# Substitutions in a nanobody designed against a Bacteroides helix-turn-helix transcriptional regulator

Target regulator: MDWNFISTVKRHVENNIDNQSFNVETLCSLMGMSRTSFYNKLKSLTDQAPADYIRLIRLEYAIRLLKEGEHNITEISEMTGFNDARYFRQVFKKHFNVSPSQYGKKIREHR

Starting nanobody (VHH): QVQLVESGGGLVQPGRSLRLSCAASGYTLEDKVLAWYRQAPGKQRELVASIVSLLITIYADSVKGRFTISRDNGKNTVYLQMNSLKPEDTAVYYCNVDEGKYWGQGTQVTVSS

The site is largely helical. Target W3 lies among binder V33, L47, S50, V52, I58 and E99. Nearby, L55 and I56 of the binder's second complementarity-determining region (CDR2) cover a mostly nonpolar surface that includes target Y53, L56, I57, L59 and F96. Target E60 hydrogen-bonds to CDR2, and target K67 pairs with binder E30 and D31.

Numbering runs sequentially along each chain, without an antibody scheme. All structures and outcomes here are computed, not measured. Each mutant is compared with its parent, the best design so far.

## S53N

Substituting asparagine for S53 in CDR2 lowers predicted affinity. The serine hydrogen-bonds to target E60, and a longer amide may fit that spacing poorly, although the mutant cannot be placed reliably enough to tell. The starting design remains the parent.

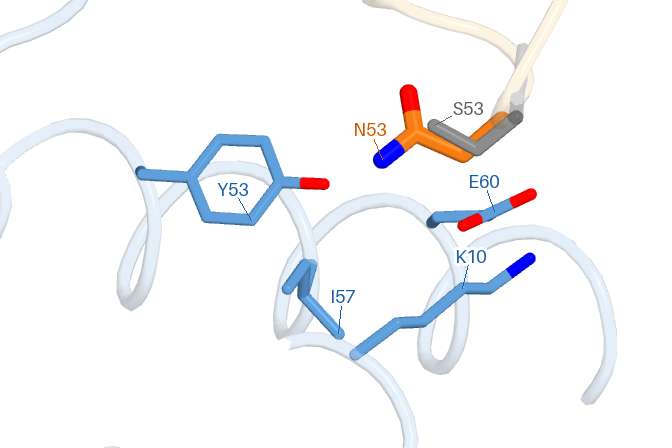
S53N beside target K10, Y53, I57 and E60, with the old side chain gray, the new one orange and target residues blue. These views use one predicted model apiece and draw its polar contacts as dashes; a bond that most other predictions lack is treated as absent in the text.

## L55R and I58E

With L55R and I58E in CDR2, the design ranks far worse. Binder L55 normally rests against target L56, L59, E60 and F96, and binder I58 against target W3, I6, L45 and T46. No dependable complex emerges. Burying charges on these surfaces is probably costly, and neither substitution is kept.

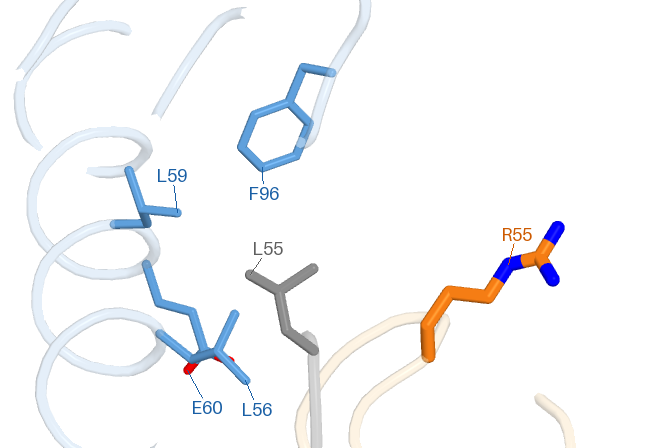
L55R laid onto the parent's pose, with target L56, L59, E60 and F96.

## I56T and E99Y

Together, I56T and E99Y are predicted to diminish binding, so the parent stands. Binder I56 touches target T46, Y53, L56 and I57, while E99 in CDR3 touches target W3. Threonine offers less nonpolar surface, but the mutant's placement is uncertain and either substitution could be responsible.

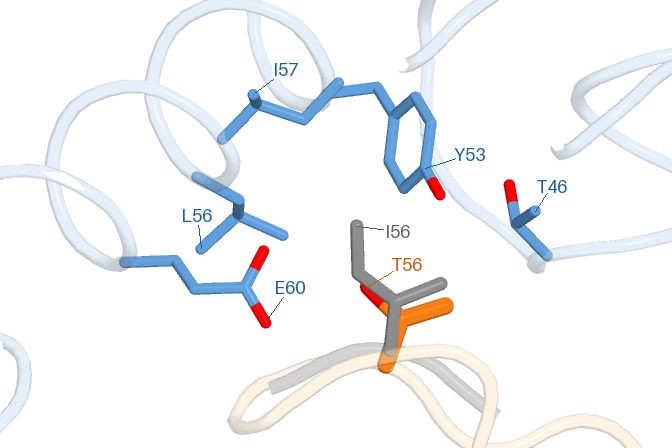
I56T with target T46, Y53, L56, I57 and E60.

## V52L

The CDR2 substitution V52L makes predicted affinity much higher, and this mutant becomes the parent. Valine contacts target W3, I6 and K10, with a backbone hydrogen bond to K10. Leucine keeps W3 and reaches target T46 instead.

The neighbors adjust too. Binder L55 gains target I63, binder I56 exchanges target I57 for Q48, and framework K64 forms a salt bridge with target D47, while binder I58 leaves target W3 and I6. Leucine branches one carbon farther from the backbone than valine, which may let the whole loop settle more favorably.

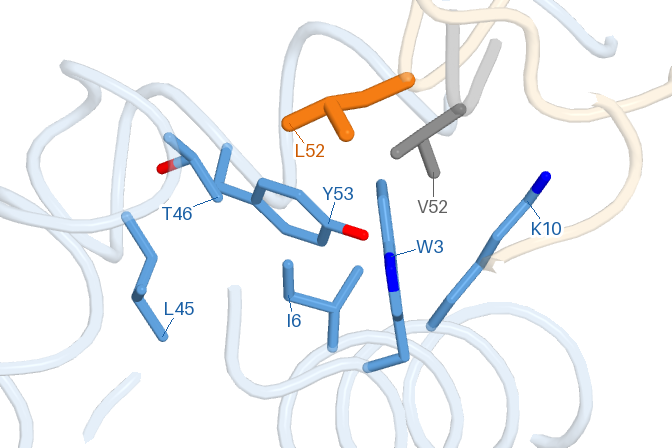
V52L with target W3, I6, K10, L45, T46 and Y53.

## L34T and L52I

Combining L34T in CDR1 with L52I makes the modelled interaction much weaker. Position 34 has no lasting target contact in either form. Isoleucine at 52 behaves much like valine, touching target W3 and I6 and making a backbone hydrogen bond to K10. Binder L55 loses target E60 and I63, and binder D31 approaches the like charge of E60. Branching next to the backbone may be unsuitable at 52, though an effect of T34 on the fold cannot be excluded. Both leucines stay.

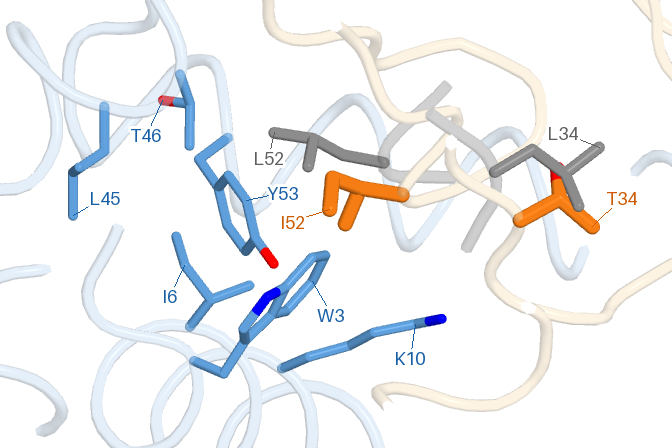
L52I and L34T with target W3, I6, K10, L45, T46 and Y53.

## V33P and G100D

The mutant carrying V33P in CDR1 and G100D in CDR3 ranks better, and both substitutions join L52 in the parent. Proline preserves valine's contact with target W3. Glycine only grazes that tryptophan, whereas aspartate hydrogen-bonds to it, presumably through the indole NH. Binder E99 gives up a hydrogen bond to target S7. The new bond or a stiffer CDR1 could explain the gain, but the pair does not separate them.

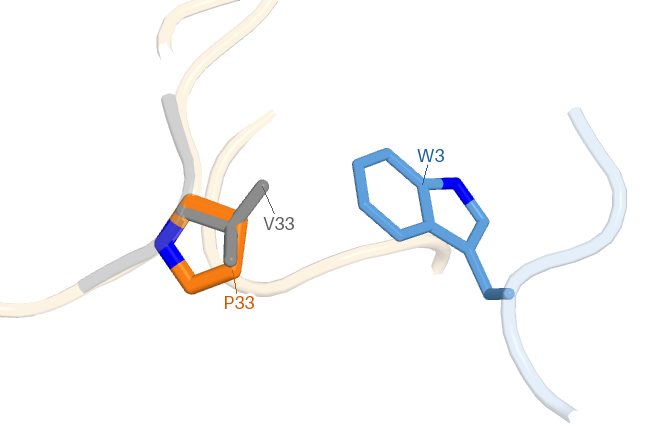
V33P with target W3.

## S50D

Introducing S50D in CDR2 is predicted to diminish binding sharply. The serine only brushes target W3, and the mutant has no well-defined position on the target. A carboxylate may be too large or too poorly solvated here, so even a slight contact need not mean a tolerant position. Serine is retained.

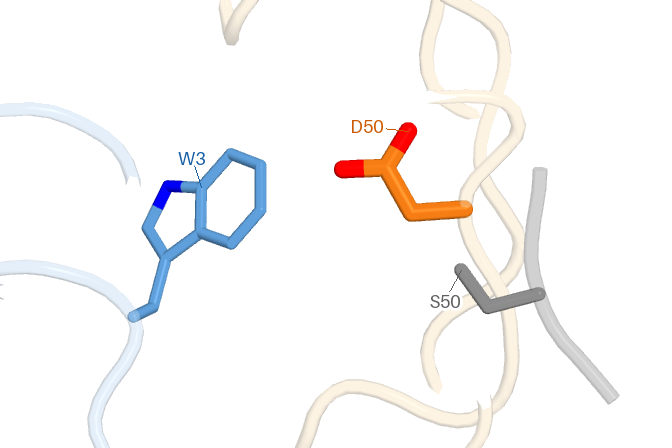
S50D with target W3.

## L54Y and I58S

The CDR2 double mutant L54Y, I58S is expected to be a much weaker binder and is set aside. In the parent, L54 lies against target E60 and I63, with a backbone hydrogen bond to E60, while I58 meets target T46 and D47. Tyrosine may crowd one site or serine underfill the other, but there is no trustworthy complex to distinguish these possibilities.

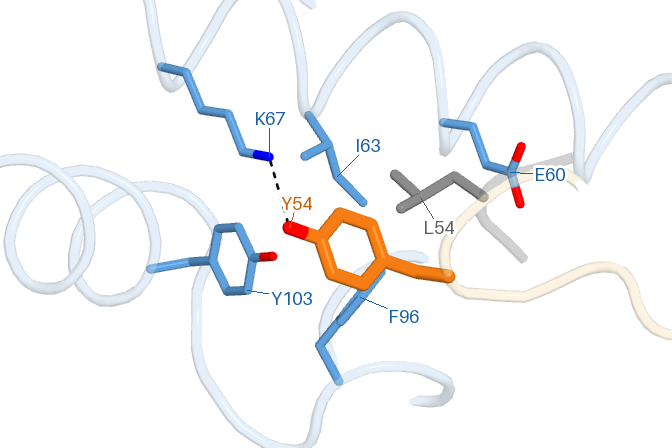
L54Y with target E60, I63, K67, F96 and Y103.

## D100L

After D100L, predicted affinity is far lower, and aspartate stays. Leucine touches target W3 but cannot replace the side-chain hydrogen bond. Binder P33 also loses W3, binder L52 loses target T46, and binder L55 loses its backbone bond to target E60. New contacts, including a salt bridge from binder E30 to target K67, do not compensate. Position 100 appears better served by a hydrogen-bond acceptor than by nonpolar bulk.

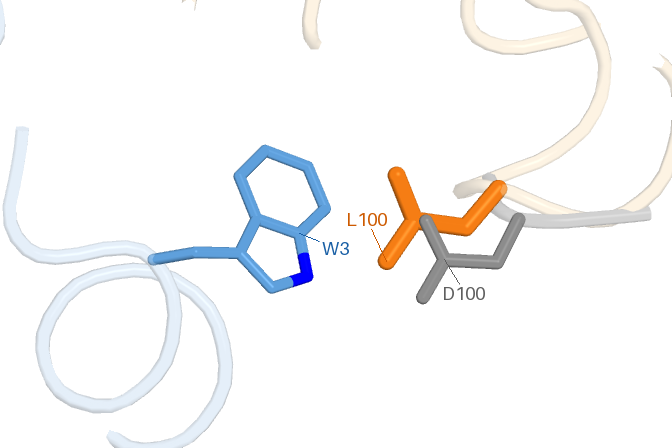
D100L with target W3, the parent laid onto the mutant's pose.

## L52F and I58V

Pairing L52F with I58V gives a design that ranks far worse. Phenylalanine contacts target I6, S7 and K10 in place of W3 and T46, and the shorter valine only skims target L45 and T46. The nanobody shifts, separating its P33 from target W3 and its K64 from target D47. An oversized ring, reduced packing at 58, or both may cause the move. The parent is unchanged.

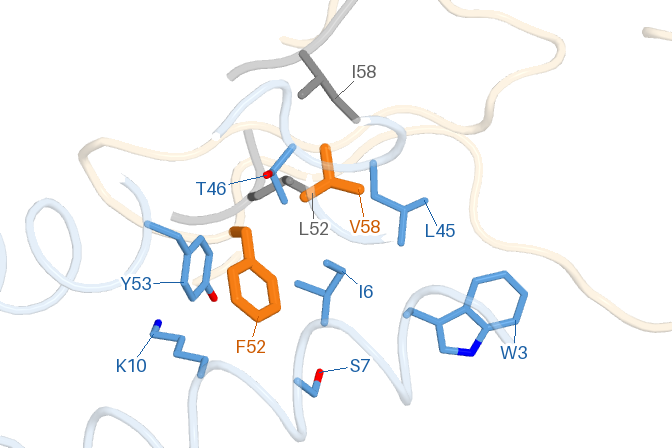
L52F and I58V with target W3, I6, S7, K10, L45, T46 and Y53.

## S53N alongside P33, L52 and D100

When S53N is made in the current parent, the modelled interaction gets much weaker. Asparagine still touches target E60 but lacks serine's hydrogen bond. Binder L55 loses its backbone bond to the same glutamate, and binder I58 parts from target D47. Serine, which is kept, seems to hold E60 at a distance that also suits the loop backbone.

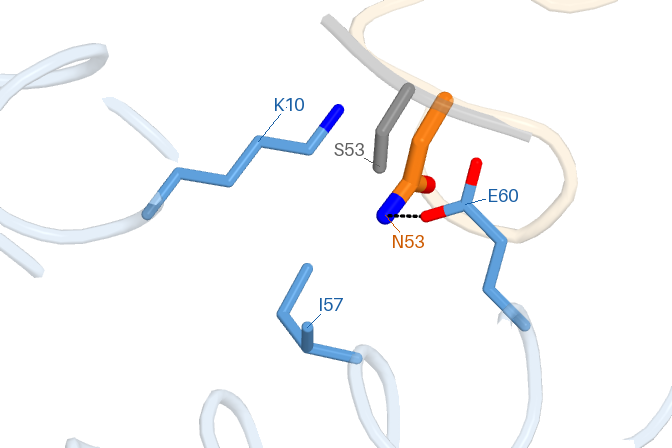
S53N with target K10, I57 and E60.

## L52V and N96Y

Predicted affinity is much lower with L52V and the CDR3 substitution N96Y, and neither is carried forward. Valine trades target T46 for I6 and a backbone bond to K10. Binder N96 is in slight contact with target W3, whereas tyrosine finds no steady partner. Binder E30 and D31 regain salt bridges to target K67, but binder P33 loses W3 and binder L55 loses target E60. Those salt bridges seem a poor exchange for the parent's arrangement.

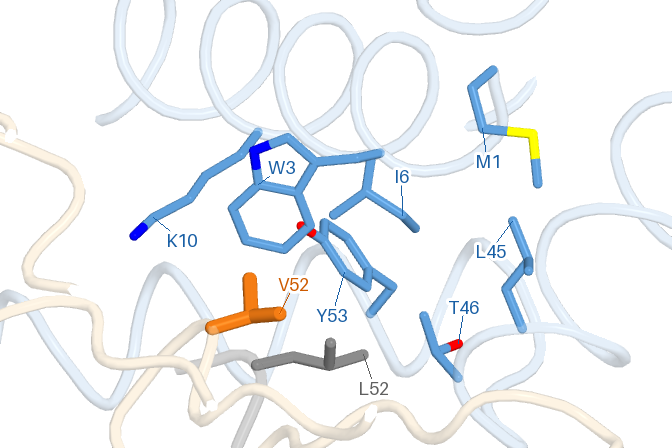
L52V with target M1, W3, I6, K10, L45, T46 and Y53.

## S53D

The S53D mutant ranks far worse, leaving serine in place. Aspartate gains a salt bridge with target K10, but replaces the hydrogen bond to target E60 with a close approach of two negative charges. Binder L55 also loses its packing and backbone bond with E60. Repulsion probably contributes, although the result with neutral asparagine suggests that size and bonding geometry matter too.

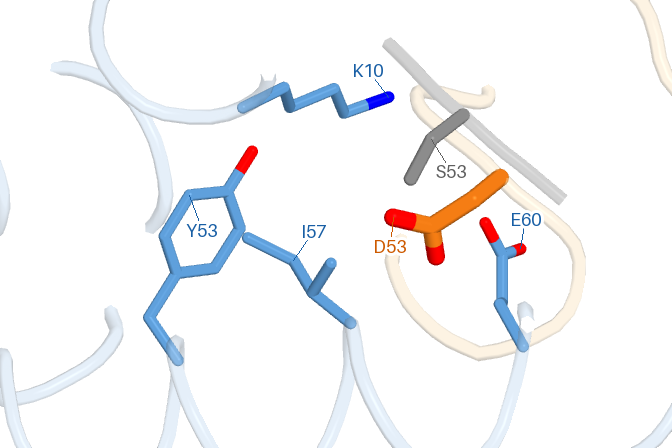
S53D with target K10, Y53, I57 and E60.

## L52V

On its own, L52V is predicted to diminish binding greatly, so leucine is retained. Valine touches target W3 and I6 but misses T46. Despite a few new contacts elsewhere, binder I58 and K64 lose target D47, and binder D100 loses its hydrogen bond to W3. The reversion thus produces a large predicted loss without N96Y, suggesting that L52 positions residues well beyond itself.

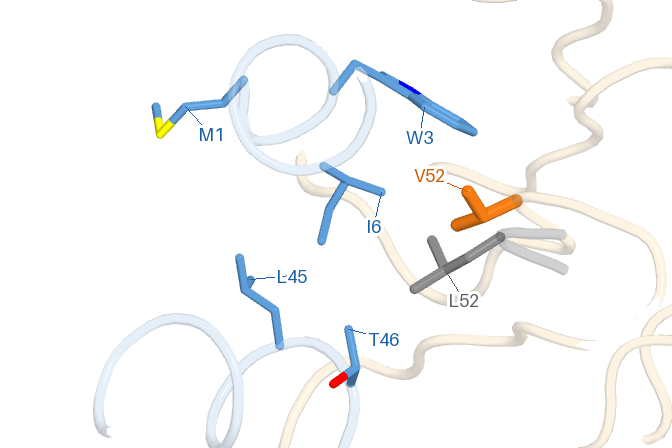
L52V with target M1, W3, I6, L45 and T46.

## I56T

With I56T alone, the nanobody is expected to be a far weaker binder. Isoleucine sits against target Q48, Y53 and L56, while threonine makes only glancing contacts with target T46, Y53, L56 and E60. Binder L54 also loses its backbone bond to E60. Both side chains branch at the same carbon, so the likely cause is threonine's smaller, more polar surface. Isoleucine stays.

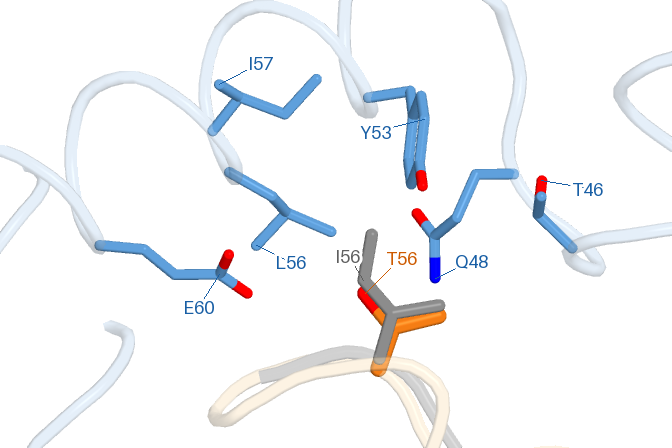
I56T with target T46, Q48, Y53, L56, I57 and E60.

## P33D

Substitution P33D makes the modelled interaction much weaker, and proline is kept. Its ring rests against target W3. Aspartate would replace that nonpolar contact with a charge and loosen the backbone, though the mutant's placement is too uncertain to confirm either effect.

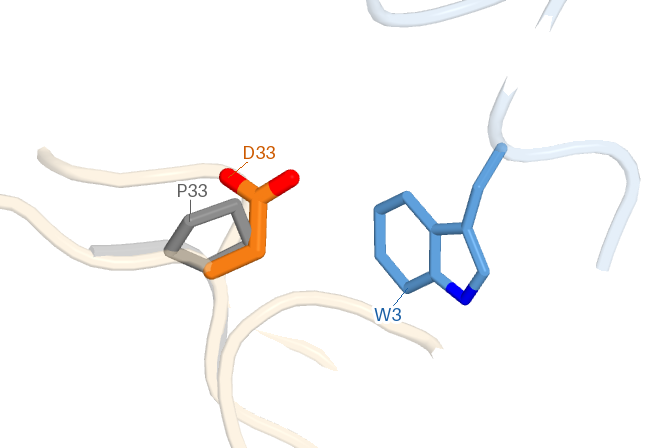
P33D laid onto the parent's pose, with target W3.

## L55Y

The L55Y mutant ranks far worse and is dropped. Leucine fits among target L56, L59, E60, H95 and F96 while its backbone bonds to E60. No reliable arrangement is found for tyrosine. Like the arginine tried earlier with I58E, it may be too large and polar for this space.

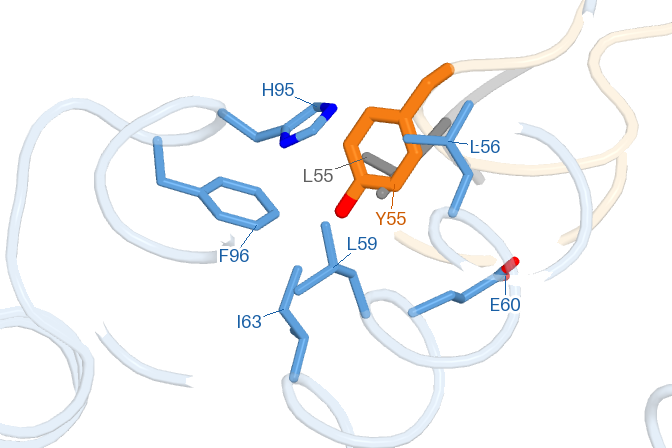
L55Y with target L56, L59, E60, I63, H95 and F96.

## L52M

For L52M, predicted affinity is much lower, so the parent stands. Leucine spans target W3 and T46, whereas the methionine mutant yields no convincing complex from which to read contacts. Both residues are nonpolar and similar in size, so leucine's branched shape probably matters.

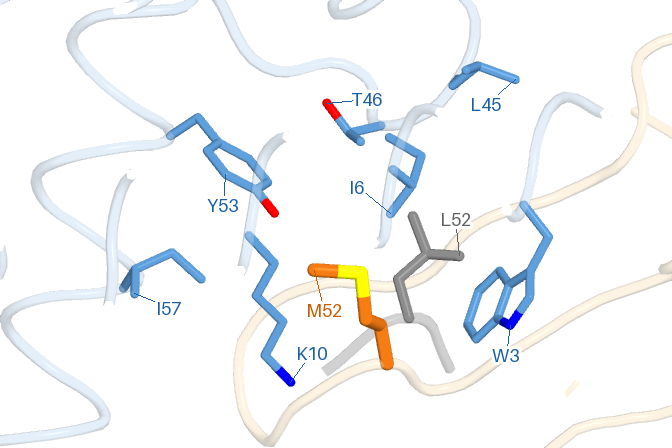
L52M with target W3, I6, K10, L45, T46, Y53 and I57.

## The design with V33P, V52L and G100D

The best design overall carries V33P, V52L and G100D. It ranks far better than the start, and its interface is predicted with confidence.

Final nanobody: QVQLVESGGGLVQPGRSLRLSCAASGYTLEDKPLAWYRQAPGKQRELVASILSLLITIYADSVKGRFTISRDNGKNTVYLQMNSLKPEDTAVYYCNVDEDKYWGQGTQVTVSS

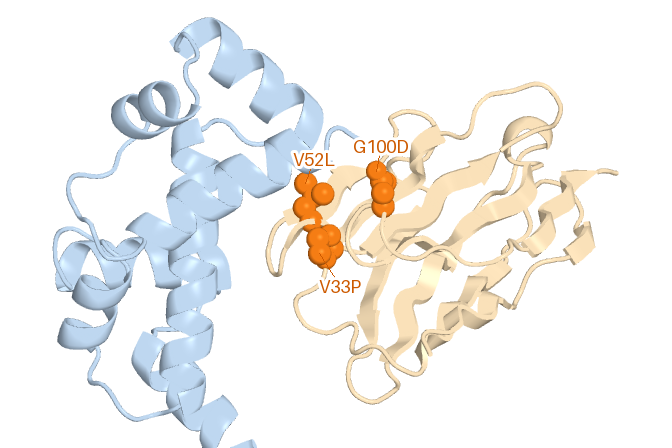
The whole final complex, with the target pale blue, the binder pale orange and the side chains changed by V33P, V52L and G100D as orange spheres.

## What the predictions favor

The predictions favor an interface carried by closely fitted aliphatic side chains in CDR2. Binder position 52 prefers leucine, which bridges target W3 and T46. Valine and methionine rank far worse there, as do isoleucine and phenylalanine within double mutants. Binder L55 and I56 cover the surface around target Y53, L56, L59 and F96, flanked by binder L54 and I58, whose individual contributions are not isolated.

Polar contacts appear to hold this packing in register. Target E60 is best met by the small hydroxyl of binder S53 and the backbone of L54 and L55, and target D47 pairs with binder K64. Around target W3, the favored binder offers packing from P33 and E99 and a hydrogen-bond acceptor at 100.

The modelled results argue against aspartate at binder positions 33, 50 and 53, asparagine at 53, a bulky polar side chain at 55, a smaller polar one at 56, and leucine at 100. They also caution against gaining a salt bridge to target K10 or K67 at the expense of the contacts around W3 and E60.